Scientist: The target is an alphaproteobacterial protein containing the C-terminal domain of the histidine phosphotransferase ChpT, and the design is an 88-residue minibinder.

The target sequence is: MKDIIELSAPDLAAMLCSRVCHDLINPVGAIGNGLEALDDPAQKEMADMAHDLIKNAAKQSLAKLEFARLAYGASSMAGTQFDTRECGRVAELLFDIEKADLDWRIDPVMVPKNKGKLLMNMLIIAAGSVPRGGIVTVEMRGETGREIIDIKAMGTLEKKHKTLIPAGVEDLIAGNPHDGVDARSIQPFYCGLLARMVDMKVKVTLEDGVFHFTATPN

The starting design is: DDDDDDIAAFLSFLTRLGRRIKRLFDNDDDEDEEKKEQKKKLFDIVFEIFDLIIDFLSFAFDEDDEFIQELWKFREEIKALRKKFDRR

The two are predicted to dock like this:
């Protein structure tokens, strides 16, 4: 059995923050560029395009920030819970800016905070399994307090939308990646950490063009 | 290390963006009321995004961290700018 890489809480927080900062540079920068264009008196015809650019960049920024708050926010005391209605709302905002469509089949329920965070982290990994688009279907099934998180992803277009296991994700989730962990890889590593914190086993498979991604209570 | 460099670069970027917003706000005195209203709607969206960024970053750092002190300084600058903007 290979040793799991241990990150201190400060190192984990810094890597997650660095990842979020990196993801926000482009959409936040586009807001700035759009504002500059609006203030240019020589480009009146461009004003409508600049307004649309800012609106789209704000939508991108807000979706990513709302997702990061749920997926990466620091754990609070035991007993803190997430409402899966809020998880679903935030997931739909994120998938509205992703290429894949979300089929959210989770009934409203309160879950422990770290299980809700695990759900959110599993969803963005699943979006990465259909990089050219497709559908990501998520459900929680089984007995209350011991629900299985069950995600399936599949590309639906003929030749150019293929389902894959994102590179390195299995080792990162297991907590022993060959090349270590950094801000670019921290997200799947954190997914594995969350699964261990809530005593769940994660399984990733690709069968018949379908990406299967489950978390099951131990 | 590389994570601290990324975070510092993002804070510098936000500071430059805040200065750009202040410049645009300070230079709008001659604009008609329709243009001022359009800019107000967009600035409200930008300020909301900044509030969310500040909230997320402040959550990740201890109060004694040097980056949190720079973040609090930036937060106060944005609060002052928004207060001035809302009065107009």
């Amino acid at each position: 059995m290979k040793d799991i890489i241990e990150l201190s809480a400060p190192d984990l927080a810094a890597m997650l923050c660095s990842r979020v900062c990196h993801d926000l540079i482009n959409p936040v920068g586009a807001i700035g560029n759009g504002l500059e264009a609006l203030d240019d008196p020589a480009q009146k015809e461009m004003a409508d395009m600049a307004h649309d650019l800012i609106k789209n960049a704000a939508k991108q920024s807000l979706a990513k920030l709302e997702f990061a708050r749920l997926a990466y926010g620091a754990s609070s005391m035991a007993g803190t819970q997430f409402d899966t209605r809020e998880c679903g709302r935030v997931a739909e905002l994120l998938f509205d800016i992703e290429k894949a469509d979300l089929d959210w089949r989770i009934d409203p329920v309160m879950v422990p905070k770290n299980k809700g965070k695990l759900l959110m982290n599993m969803l963005i990994i699943a979006a990465g399994s259909v990089p050219r688009g497709g559908i990501v279907t998520v459900e929680m099934r089984g007995e209350t307090g011991r629900e299985i998180i069950d995600i399936k992803a599949m590309g639906t277009l003929e030749k150019k939308h293929k389902t894959l296991i994102p590179a390195g994700v299995e080792d990162l989730i297991a907590g022993n990646p060959h090349d270590g962990v950094d801000a670019r890889s921290i997200q799947p590593f954190y997914c594995g950490l969350l699964a261990r914190m809530v005593d769940m086993k994660v399984k990733v498979t690709l069968e018949d063009g379908v990406f299967h991604f489950t978390a099951t209570p131990n | 290390d590389d994570d601290d460099d990324d975070i510092a670069a993002f804070l510098s970027f936000l500071t430059r963006l805040g200065r750009r917003i202040k410049r645009l706000f300070d230079n709008d005195d001659d604009e008609d009321e329709e243009k001022k209203e359009q800019k107000k709607k967009l600035f409200d969206i930008v300020f909301e995004i900044f509030d969310l960024i500040i909230d997320f970053l402040s959550f990740a750092f201890d109060e004694d961290d040097e980056f949190i002190q720079e973040l609090w300084k930036f937060r106060e600058e944005i609060k002052a700018l928004r207060k001035k903007f809302d009065r107009r």

Where do they meet?

Colleague: The binder's first two helices lie against a mostly helical site, running roughly from target Ala14 to Ala74, that mixes nonpolar side chains with polar and charged ones. Every structure and binding outcome here is computed rather than measured.

Scientist: Binder Asp3, in the first helix, rests against target Ala14, Met15 and Ser18, and binder Ile49, in the second, against target Ala58, Ser61 and Leu62. Do D3P and I49V together impair binding?

Colleague: No, predicted binding improves greatly, and both enter the working design. Pro3 keeps target Ala14 and Met15, and Val49 keeps the isoleucine's partners, though binder Arg20 and Arg23 lose their salt bridges to target Glu36. Proline may steady the helix's start, or valine may fit more easily, but the pair doesn't separate those effects.

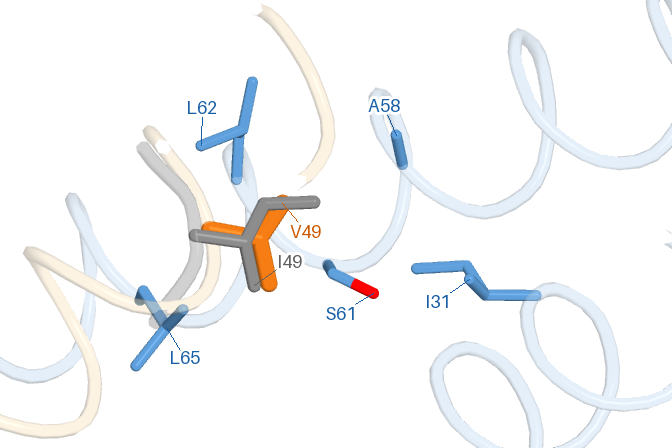
I49V beside target Ala58, Ser61 and Leu62, with the old side chain gray, the new one orange and target residues blue. The close-ups each come from a single predicted structure, whose polar contacts are dashed; only those that persist from model to model count as bonds in the text.

Scientist: In the first helix, binder Leu14 grazes target Val28, and binder Leu17 grazes target Val28, Gly32 and Leu35. Will L14F with L17F let the binder engage more strongly?

Colleague: No, far less strongly, by prediction. Phe17 reaches target Ile31 and Leu35, but Phe14 finds no lasting partner, and binder Pro3 loses target Met15. The rings may be too bulky for the helix to seat well.

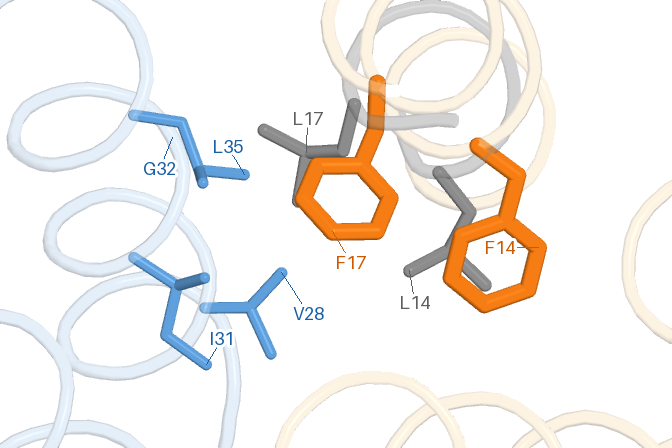
L14F and L17F near target Val28, Ile31, Gly32 and Leu35.

Scientist: Binder Gln38, in the second helix, only brushes target His51. Would Q38K make the binder better?

Colleague: Probably not; the prediction looks worse. Lysine lies against His51 and forms a salt bridge with target Asp48, so the contacts don't explain the decline.

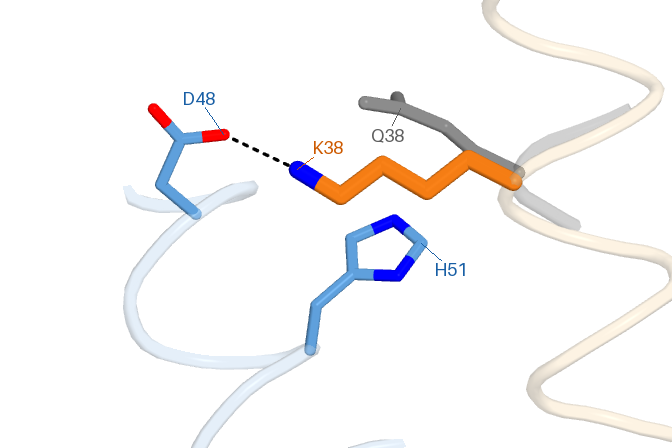
Q38K with target Asp48 and His51.

Scientist: Next door, binder Lys39 also has just a glancing contact with target His51. True or false: K39E weakens binding.

Colleague: True, it is predicted to weaken. Glutamate holds no steady contact, and binder Arg20, Leu24 and Ile53 each lose some packing. A negative charge may be unwelcome near target Asp39, which this lysine pairs with in the starting design.

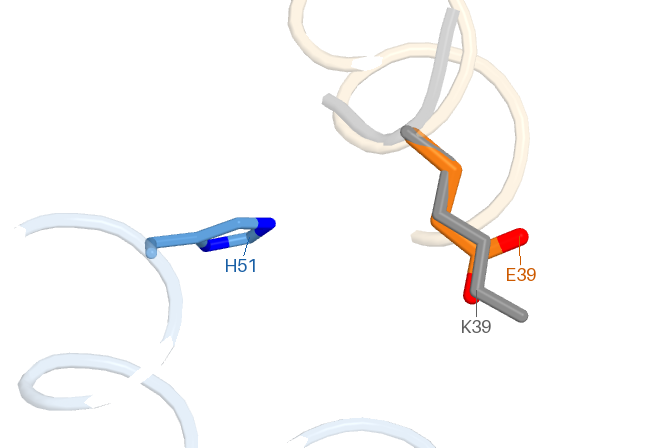
K39E near target His51.

Scientist: Binder Asp6, in the first helix, hydrogen-bonds to target Ser18, and binder Leu52, in the second, touches target Leu65. Imagine a variant differing only by D6W and L52F. How would its affinity compare?

Colleague: Its expected affinity is much lower. Trp6 spreads over target Ser18, Arg19, His22, Ala183 and Arg184, and Phe52 over target Leu62, Leu65, Glu66 and Arg69. However, the aspartate's hydrogen bond goes, and binder Pro3 and Ile7 change partners. Added bulk may displace the first helix, though either edit could be responsible.

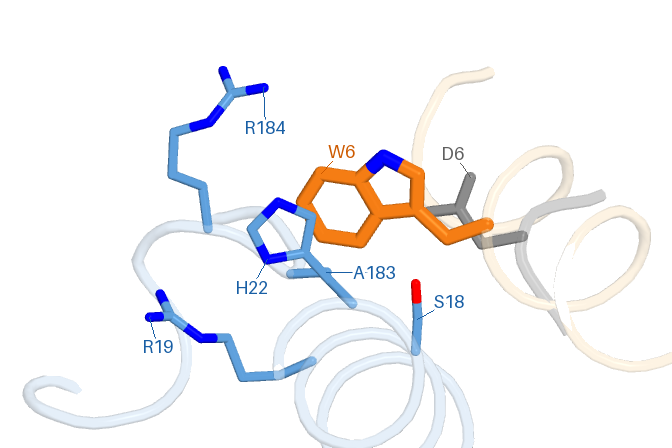
D6W among target Ser18, Arg19, His22, Ala183 and Arg184.

Scientist: Binder Phe10, in the first helix, sits against target Cys21 and Leu24. Tell me whether F10K improves affinity.

Colleague: No, computed affinity drops sharply. Lysine merely skims target Ser18, while binder Pro3 loses its packing and Asp6 its hydrogen bond. This nonpolar patch probably needs a hydrophobic anchor, which a charged side chain cannot supply.

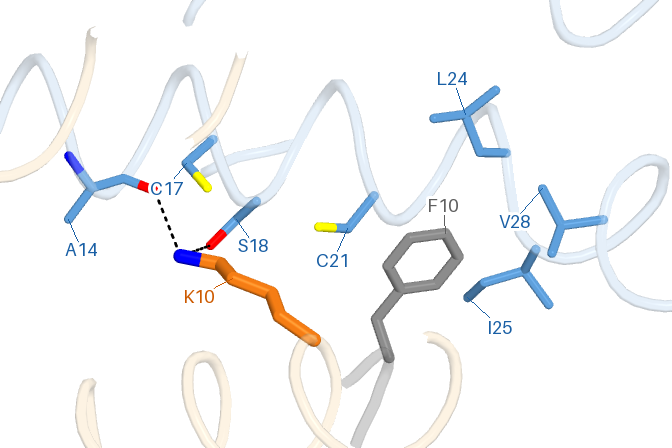
F10K with target Ser18, Cys21, Leu24 and their neighbours.

Scientist: A turn along, binder Phe13 covers target Val28 and Gly29. Does F13R impair binding?

Colleague: Yes, predicted binding is badly impaired. Arginine touches target Ile25 and Val28 but leaves Gly29. Glycine exposes a flat stretch of helix, which probably suits a ring better than a flexible, charged chain.

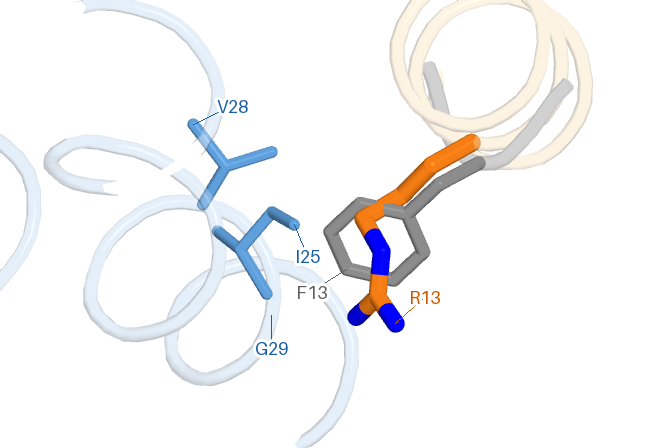
F13R against target Ile25, Val28 and Gly29.

Scientist: Binder Arg23, in the first helix, forms a salt bridge with target Asp39, and binder Phe59, in the second, meets Ala74 in a target loop. Will R23A with F59M strengthen engagement?

Colleague: No, the modelled binding is about as strong, so neither is kept. Ala23 has no lasting contact, Met59 shifts to target Met77, and binder Arg20 gains a salt bridge to target Glu36. That bridge may offset the lost one.

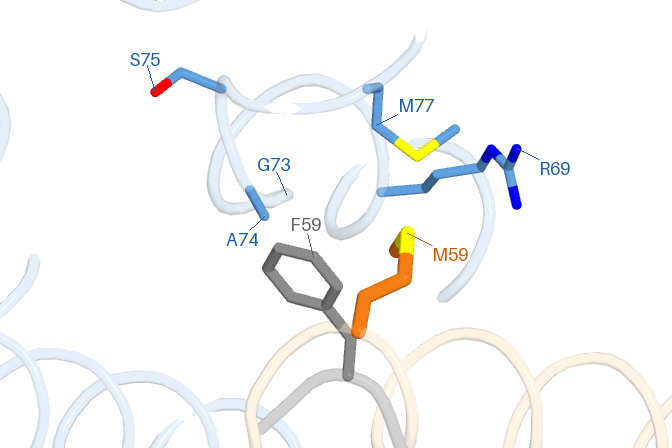
F59M near target Ala74 and Met77.

Scientist: Binder Leu24, in the first helix, contacts target Leu35, Leu38 and Asp39, while binder Leu42, in the second, contacts target His51, Ile54 and Lys55. Would L24F with L42I be an improvement?

Colleague: Probably not; it is predicted to be worse. Phe24 keeps the same partners, but Ile42 loses target Lys55, and binder Ile21, Leu52 and Ile53 lose packing too. Either new shape might disturb how the helices settle.

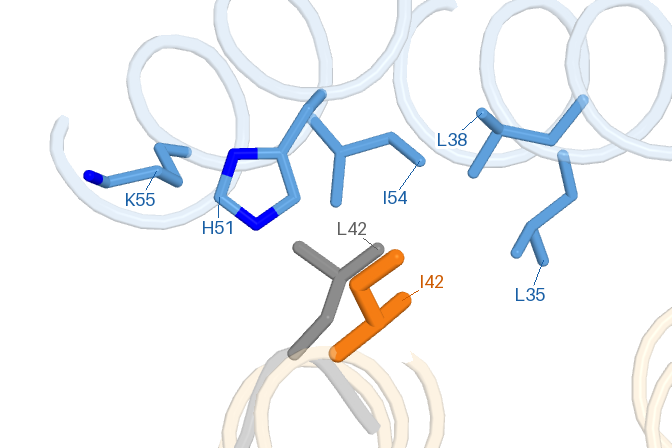
L42I beside target His51, Ile54 and Lys55.

Scientist: Take binder Arg23, paired with target Asp39, and binder Leu24, on target Leu35, Leu38 and Asp39. True or false: R23L with L24S makes a weaker binder.

Colleague: False; predicted binding hardly shifts, and the working design stands. Leu23 has no steady partner, but Ser24 hydrogen-bonds to target Asp39. Binder Lys39 also bridges to that aspartate and touches target Leu38, which may compensate for the losses, although binder Glu31 brings a like charge close to the aspartate.

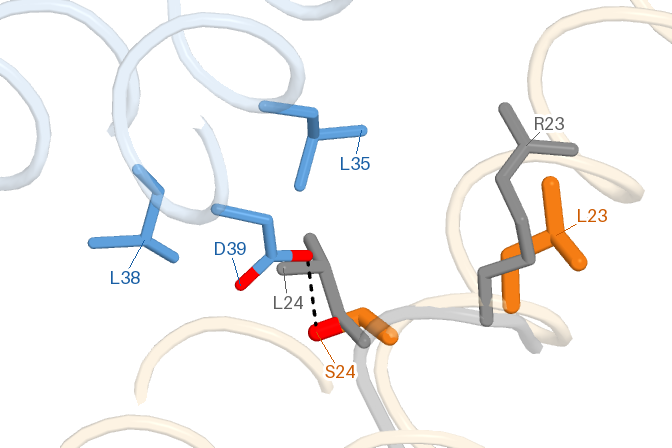
R23L and L24S with target Leu35, Leu38 and Asp39.

Scientist: Binder Ala60, late in the second helix, nestles against target Ala13 and Cys17. Imagine changing only A60L. How would affinity compare?

Colleague: It is predicted to be lower. Leucine keeps Cys17 but loses Ala13, and binder Phe61 takes over from Phe56 against that cysteine. A small side chain probably allows a closer fit here.

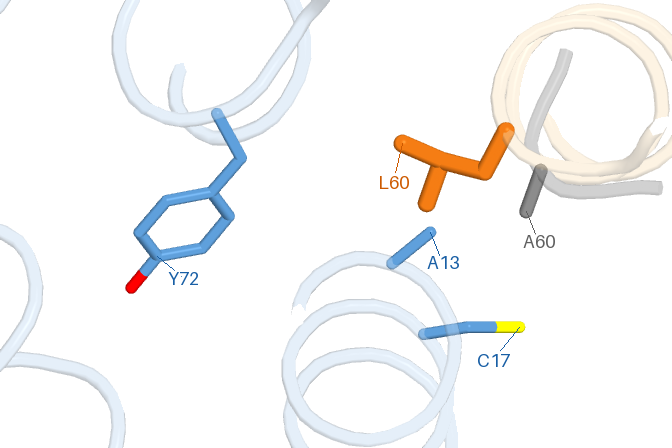
A60L near target Ala13, Cys17 and Tyr72.

Scientist: Binder Arg20, in the first helix, lies along target Leu35 and Glu36 and bridges to Asp39. Binder Glu48, in the second, touches target Leu62 near the like-charged Glu66. Can you say whether R20N with E48V improves affinity?

Colleague: No improvement: expected affinity falls steeply. Asn20 hydrogen-bonds to target Glu36 but lacks the packing and salt bridge, and Val48 scarcely reaches target Leu62. Those losses may outweigh any relief of charge repulsion.

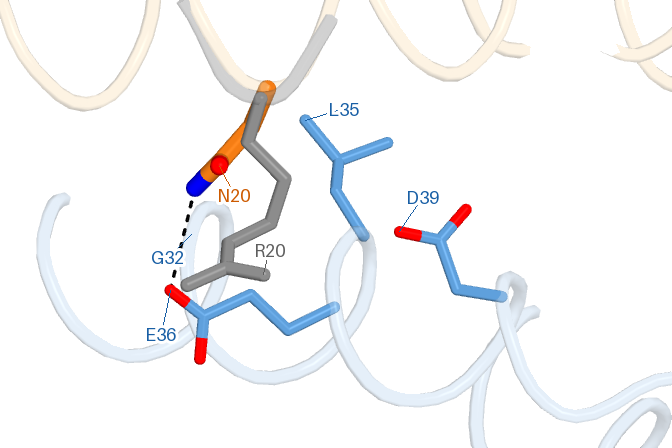
R20N with target Gly32, Leu35, Glu36 and Asp39.

Scientist: Binder Pro3 rests on target Ala14 and Met15. Does P3G impair binding?

Colleague: Yes, severely, according to the prediction. Glycine loses both contacts and only brushes target Ser18. Proline itself therefore seems to matter, perhaps because its ring offers nonpolar surface and restrains a backbone that glycine leaves flexible.

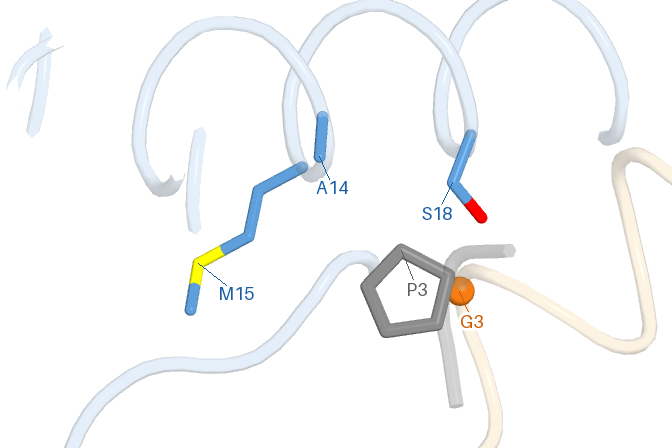
P3G beside target Ala14, Met15 and Ser18.

Scientist: Binder Phe59 touches target Ala74. Will F59W let the binder engage more strongly?

Colleague: No, about as strongly in the prediction, so it isn't kept. Tryptophan leans on target Arg69 instead. With methionine also tolerated, this position seems able to trade one partner for another.

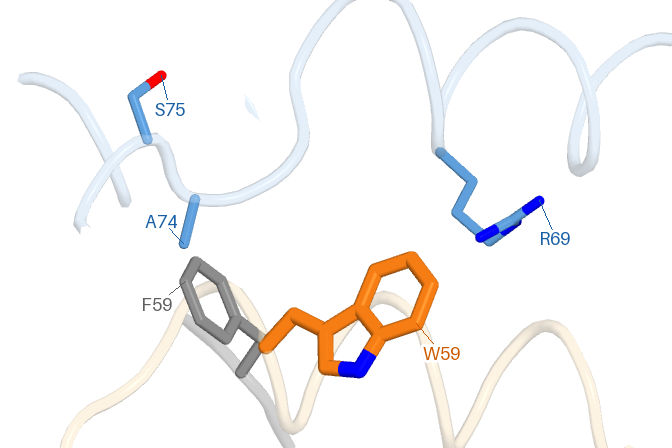
F59W near target Arg69, Ala74 and Ser75.

Scientist: Binder Arg20 and Arg23 both pair with target Asp39, and Arg20 also lies on target Leu35 and Glu36. Would R20A with R23K make the binder better?

Colleague: Probably not; the computed result is far worse. Lys23 preserves its salt bridge, but Ala20 retains only target Leu35, and binder Phe13 slips from target Val28 and Gly29 to Ile25. Both variants lacking Arg20 fare badly, suggesting its reach and charge matter, though neither changes it alone.

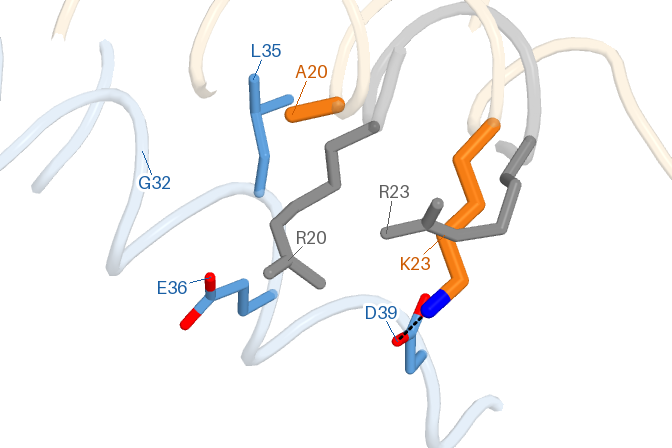
R20A and R23K with target Leu35, Glu36 and Asp39.

Scientist: Binder Ile53, in the second helix, contacts target Leu24 and Leu65. True or false: I53A weakens binding.

Colleague: False, predicted binding strengthens, and I53A joins the working design. Alanine keeps only Leu65. Binder Phe10 gains target Ile25, binder Ile7 gains target Ser18, and binder Pro3 trades its packing for a backbone hydrogen bond to that serine, although binder Phe13 loses target Val28. Less bulk may let the first helix settle more favorably.

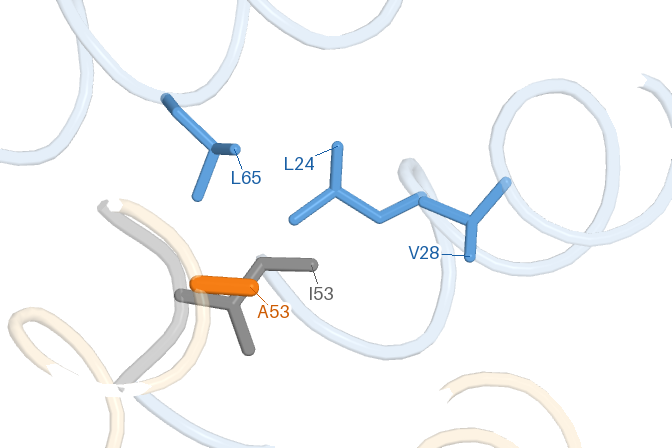
I53A beside target Leu24, Val28 and Leu65.

Scientist: In this working design, binder Leu24 only grazes target Leu35. Imagine a variant differing just by L24I. How would its affinity compare?

Colleague: Its modelled affinity is lower, so leucine stays. Isoleucine meets target Leu35 and Asp39, and binder Phe59 gains target Ala74, so the contacts don't account for the drop. Isoleucine's weaker preference for helices might contribute.

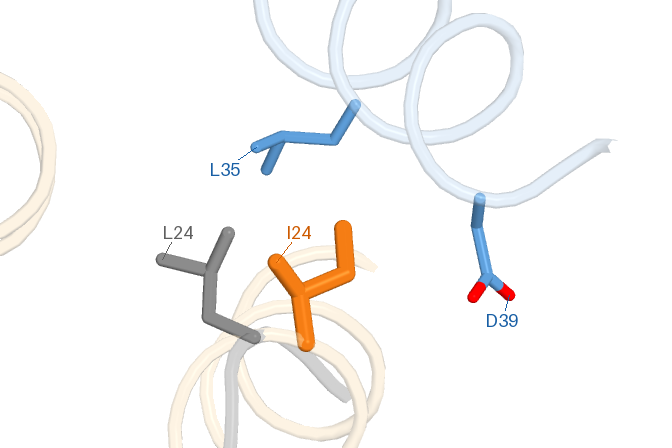
L24I with target Leu35 and Asp39.

Scientist: Which design comes out best overall?

Colleague: The one carrying D3P, I49V and I53A. It is predicted to bind far better than the start, with a confidently modelled interface.

Its sequence is: DDPDDDIAAFLSFLTRLGRRIKRLFDNDDDEDEEKKEQKKKLFDIVFEVFDLAIDFLSFAFDEDDEFIQELWKFREEIKALRKKFDRR

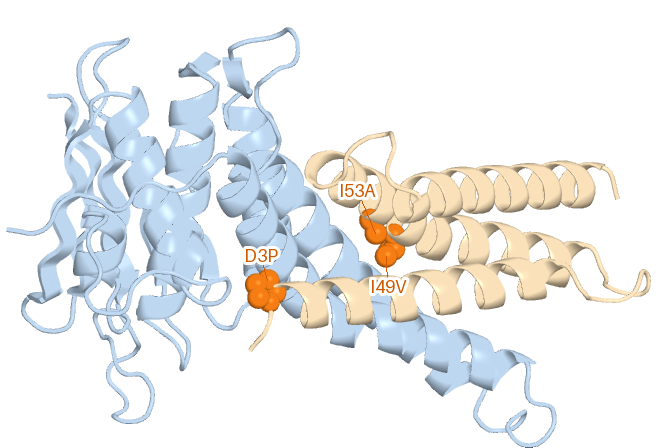
The whole final complex, with the target pale blue, the binder pale orange and the side chains changed by D3P, I49V and I53A as orange spheres.

Scientist: So what does this target want from a binder?

Colleague: Along the binder's first helix, the predictions favor proline at position 3, near target Ser18, and hydrophobic rings at 10 and 13, over the target stretch from Cys21 to Gly29. They also appear to favor a long, positive side chain at binder position 20, reaching target Leu35 and Glu36. On the second helix, they favor compact nonpolar residues: Ala53 against target Leu65, Ala60 against target Cys17, and possibly Val49 against target Ala58 and Leu62. Binder Val46 and Phe56 add packing, though no edit tests them.

Binder positions 23 and 59 seem more forgiving. The predictions argue against positive charge at 10 or 13, glycine at 3, lysine at 38, glutamate at 39, isoleucine at 24 and extra bulk at 53 or 60. Paired edits that add aromatic rings also fare poorly, even where they make new contacts, so a close fit seems to count for more than a larger side chain.